Biochemist: The target is FAD assembly factor SdhE from a Gammaproteobacteria bacterium: MERRLRWQCRRGLLELDLLLLRFVDEQYFTLDADNQQVFQALLKLPDQTLLSWVQGQEIPADEFKNIIINITQ

The starting minibinder is: SVPASDVDALARELLELGRRESRRFQRVAEETRNPKLARELRIMIRRMAQFVANMLARADRADSPAEKARILESAIDHLEDFVQDGRDYFSQ

Structural biologist: Every structure and binding outcome here is predicted rather than measured.

Biochemist: What happens when we swap the binder's phenylalanine 51 to isoleucine and tyrosine 89 to histidine?

Structural biologist: The pair is predicted to destabilize the complex severely, so the starting design remains our reference. Phe51, in helix 2, rests against the target's Gly12 and Leu14, and Tyr89, in helix 3, against its Arg4 and Trp7. The variant cannot be placed reliably, so lost aromatic packing is only a plausible cause.

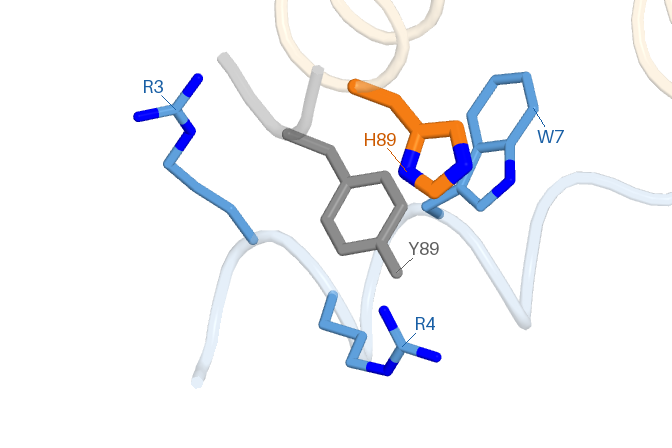
Tyrosine 89 to histidine near target Arg3, Arg4 and Trp7, with the old side chain gray, the new one orange and target residues blue. Dashes in these pictures mark polar contacts in a single prediction; the discussion ignores those that don't recur across predictions.

Biochemist: And serine 74 to arginine with aspartate 81 to serine?

Structural biologist: These swaps are predicted to improve binding, and become the reference. In helix 3, Ser74 had no stable contact, whereas Arg74 brushes target Leu14 and Leu18. Ser81 hydrogen-bonds to target Arg10, which Asp81 only grazed. Either could be responsible.

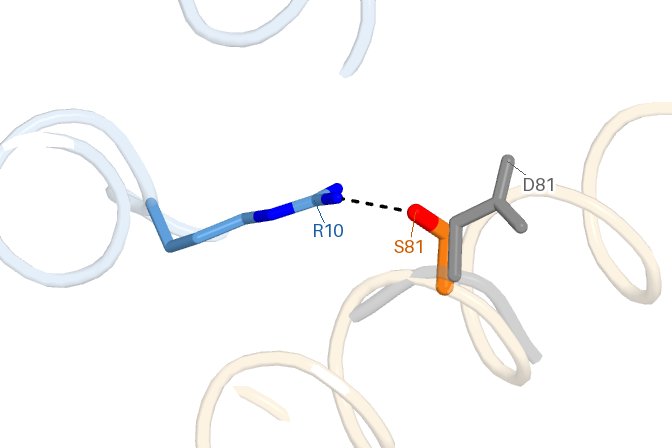
Aspartate 81 to serine beside target Arg10.

Biochemist: What about arginine 47 to tyrosine and histidine 78 to tyrosine?

Structural biologist: This is expected to hurt badly. Arg47, in helix 2, hydrogen-bonded to the target's Arg10 backbone. His78, in helix 3, bonded to target Arg10 and Asp17 while touching Leu14 and Leu18. Tyrosines may not fit that network, though there is no trustworthy structure to check.

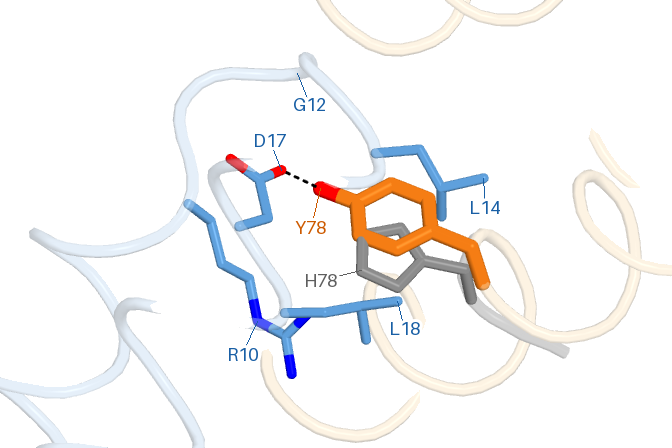
Histidine 78 to tyrosine among target Arg10, Leu14, Asp17 and Leu18.

Biochemist: How does histidine 78 to tryptophan fare with phenylalanine 90 to tyrosine?

Structural biologist: That design is predicted to bind more weakly. Trp78 makes a backbone hydrogen bond with target Arg10, but lacks histidine's bond to Asp17 and its leucine contacts. Tyr90, in helix 3, loses phenylalanine's hold on target Trp7. Other binder residues reach Trp7, apparently without compensating.

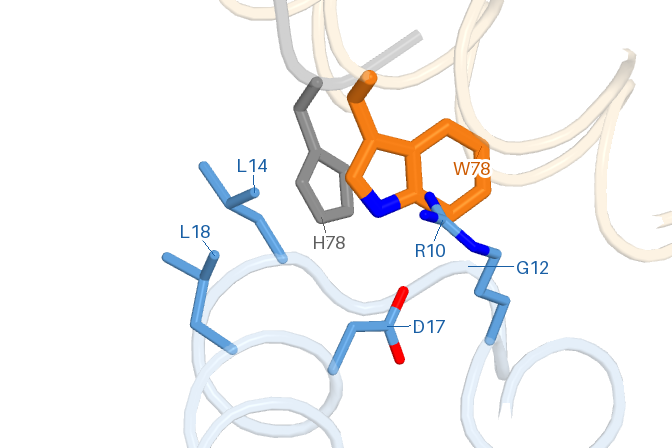
Histidine 78 to tryptophan among target Arg10, Leu14, Asp17 and Leu18.

Biochemist: And histidine 78 to threonine with aspartate 88 to glutamine?

Structural biologist: They are predicted to impair binding greatly, leaving no dependable bound arrangement. Threonine is probably too short to span target Arg10 and Asp17 as histidine does. But Asp88, in helix 3, lay against target Arg3, so its swap may contribute.

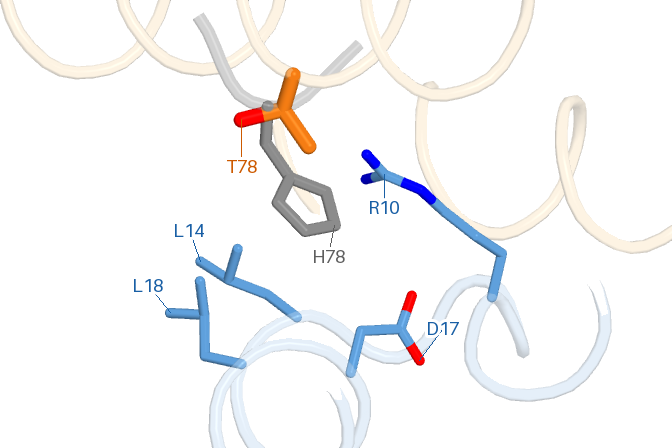
Histidine 78 to threonine facing target Arg10, Leu14, Asp17 and Leu18.

Biochemist: What do aspartate 88 to asparagine and tyrosine 89 to glutamate do?

Structural biologist: Together they are expected to hurt. Position 88 still touches target Arg3. Glu89, like tyrosine, contacts target Arg4 and Trp7, and it adds a salt bridge to Arg4. Perhaps charge pairing cannot replace a broad ring here.

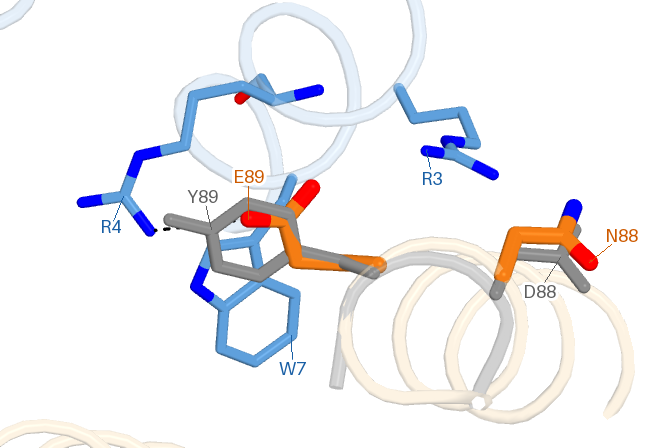
Tyrosine 89 to glutamate and aspartate 88 to asparagine near target Arg3, Arg4 and Trp7.

Biochemist: How about glutamine 50 to valine with aspartate 85 to serine?

Structural biologist: The variant is predicted to bind far more weakly, and its placement is uncertain. Gln50, in helix 2, only skimmed target Leu13, while Asp85, in helix 3, formed salt bridges with target Arg6 and Arg10. Losing those could matter, but this trial cannot separate the swaps.

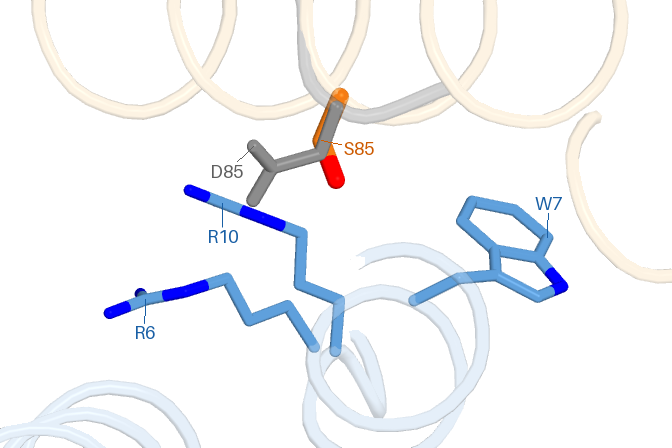
Aspartate 85 to serine near target Arg6, Trp7 and Arg10.

Biochemist: And methionine 44 to glycine with phenylalanine 90 to isoleucine?

Structural biologist: This pair is predicted to stabilize the complex greatly, and joins the reference. Position 44, in helix 2, hardly meets target Trp7 before or after, and Ile90 gives up phenylalanine's contact with it. However, the binder's Phe25, in helix 1, now meets Trp7, and Glu40 gains a backbone hydrogen bond with it and a salt bridge to target Arg4. Binder Arg47 loses its bond to Arg10. Less bulk may let Trp7 settle between the helices.

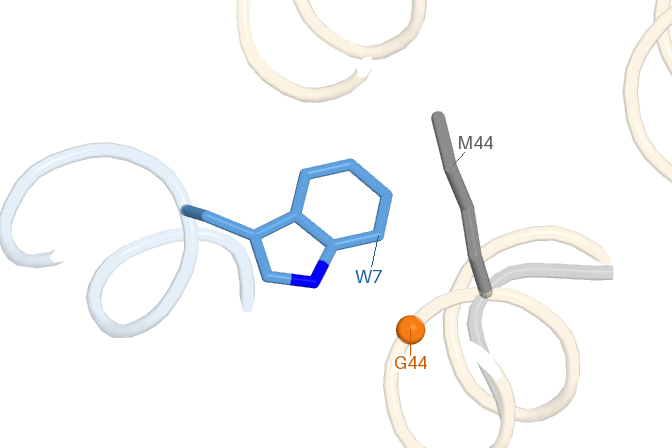
Methionine 44 to glycine beside target Trp7.

Biochemist: What follows from glutamate 40 to proline and arginine 47 to tyrosine?

Structural biologist: They are predicted to impair binding severely, with no credible docking. Proline cannot keep Glu40's salt bridge to target Arg4 and may distort helix 2. Tyrosine removes the charge that paired the binder's Arg47 with the target's Asp47.

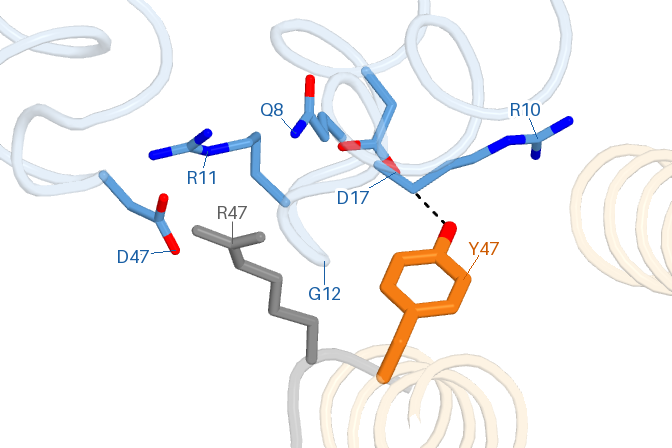
Arginine 47 to tyrosine near target Arg10, Arg11 and Asp47.

Biochemist: And lysine 36 to glutamate with serine 81 to aspartate?

Structural biologist: Predicted binding is about the same, so the reference stays. In helix 2, Glu36 turns a like-charge encounter with target Arg4 into a salt bridge, but Glu40 loses its own bridge there. Asp81 gives up serine's hydrogen bonds to target Arg10. Gains and losses may cancel.

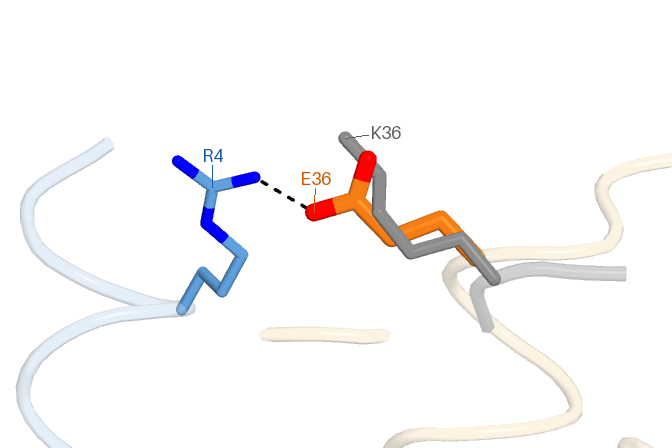
Lysine 36 to glutamate beside target Arg4.

Biochemist: What about glutamate 21 to aspartate and leucine 41 to isoleucine?

Structural biologist: The pair is expected neither to help nor to hurt, and is not kept. Position 21, in helix 1, has no lasting target contact either way. Ile41, in helix 2, offers target Trp7 a hydrophobic surface much as leucine did.

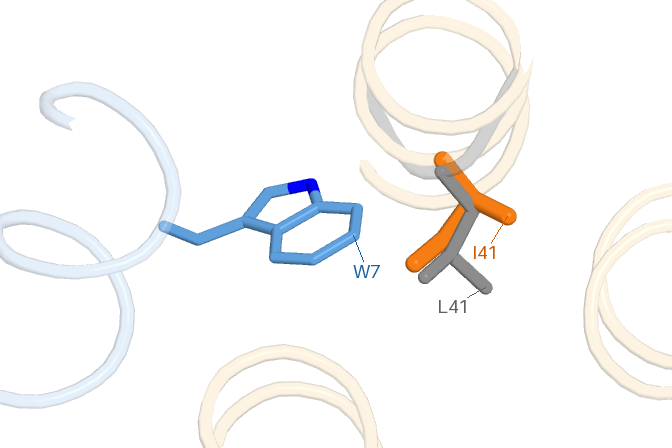
Leucine 41 to isoleucine beside target Trp7.

Biochemist: How do lysine 36 to arginine and arginine 47 to asparagine fare?

Structural biologist: The design is predicted to bind about as tightly, leaving the reference unchanged. Arg36 touches target Arg4 but retains the like charge. Asn47 still lies against target Arg11, trading the salt bridge with Asp47 for a hydrogen bond to Arg10's backbone. Less repulsion from Arg11 may offset the lost bridge.

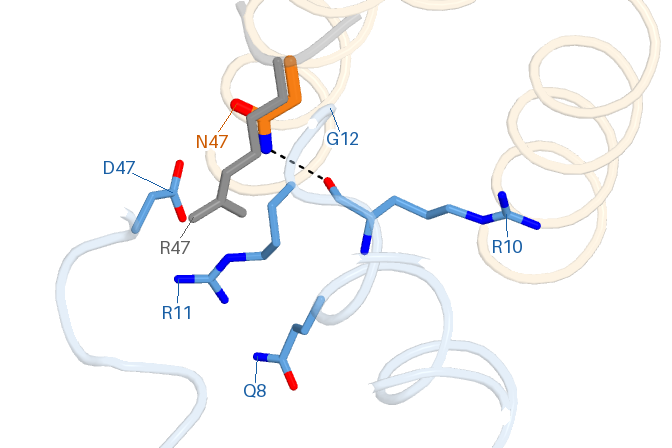
Arginine 47 to asparagine near target Arg10, Arg11 and Asp47.

Biochemist: And arginine 74 to glutamine with phenylalanine 82 to lysine?

Structural biologist: These are predicted to destabilize the complex. Position 74 keeps touching target Leu14. Lys82, in helix 3, retains contact with target Trp7 and Arg10 and bonds to the latter's backbone, but a positive charge may suit this arginine-rich patch poorly. The binder's Glu40, His78 and Ser81 also lose interactions.

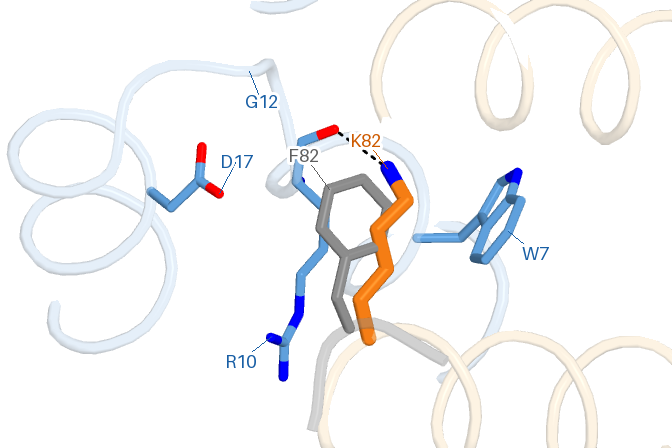
Phenylalanine 82 to lysine near target Trp7 and Arg10.

Biochemist: What about asparagine 54 to glycine with aspartate 85 to serine?

Structural biologist: Little change in binding is predicted, and the reference stands. Asn54, in helix 2, only grazed target Gly12 and Leu13, and glycine loses that touch. Ser85 replaces the salt bridges with a hydrogen bond to target Arg10. The earlier setback with Ser85 may therefore reflect Val50 or the different reference.

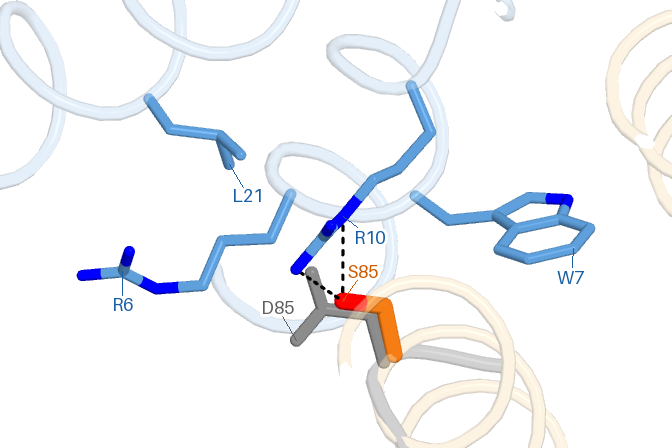
Aspartate 85 to serine near target Arg6, Trp7, Arg10 and Leu21.

Biochemist: And phenylalanine 82 to leucine with aspartate 88 to asparagine?

Structural biologist: The complex is predicted to be about as stable, so neither is carried forward. Leu82 preserves the contacts with target Trp7 and Arg10, and Asn88 those with Arg3. Position 82 seems to need hydrophobicity more than a ring.

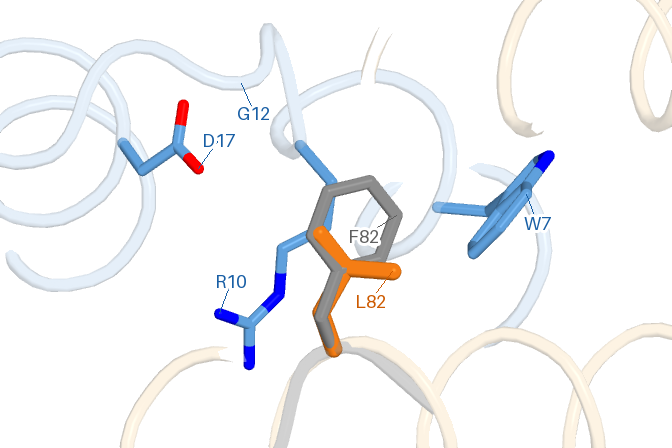
Phenylalanine 82 to leucine near target Trp7 and Arg10.

Biochemist: What do glycine 44 to threonine and phenylalanine 51 to leucine do?

Structural biologist: They are expected to hurt greatly. Thr44 presses against target Trp7 and hydrogen-bonds to it, but the binder's Phe25, Glu40 and Phe82 lose their interactions with that residue, suggesting crowding. Leu51 reaches target Gly12 but no longer Leu14. Either swap could dominate.

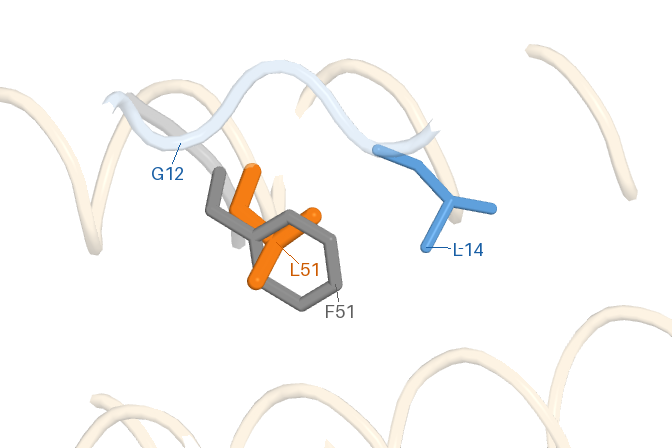
Phenylalanine 51 to leucine beside target Gly12 and Leu14.

Biochemist: Which design is best overall?

Structural biologist: The one carrying serine 74 to arginine, aspartate 81 to serine, methionine 44 to glycine and phenylalanine 90 to isoleucine. It is predicted to bind far more tightly than the start: SVPASDVDALARELLELGRRESRRFQRVAEETRNPKLARELRIGIRRMAQFVANMLARADRADSPAEKARILERAIDHLESFVQDGRDYISQ

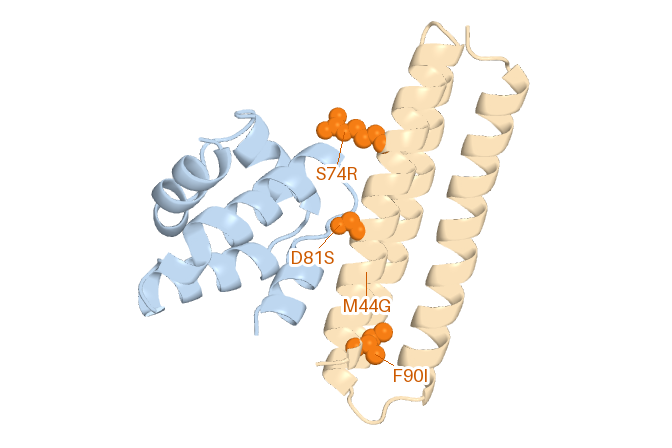
The final complex, with the target pale blue, the binder pale orange and changed side chains as orange spheres.

Biochemist: So what does this target want from a binder?

Structural biologist: The predictions favor hydrophobic side chains around target Trp7, from binder Phe25, Leu41, Tyr89 and phenylalanine or leucine at 82, with room apparently left by Gly44 and Ile90 together. Phe51 and Met55 cover target Leu14, while His78 links target Arg10 and Asp17. The target's arginines take acidic or polar partners: Glu40 for Arg4, and Ser81 plus aspartate or serine at 85 for Arg10. Binder Arg58 pairs with target Glu15.

They disfavor replacing His78, shrinking Phe51 or Tyr89, and introducing Pro40, Thr44, Tyr47, Val50 or Lys82. Each of those came with another swap, so individual blame remains an inference.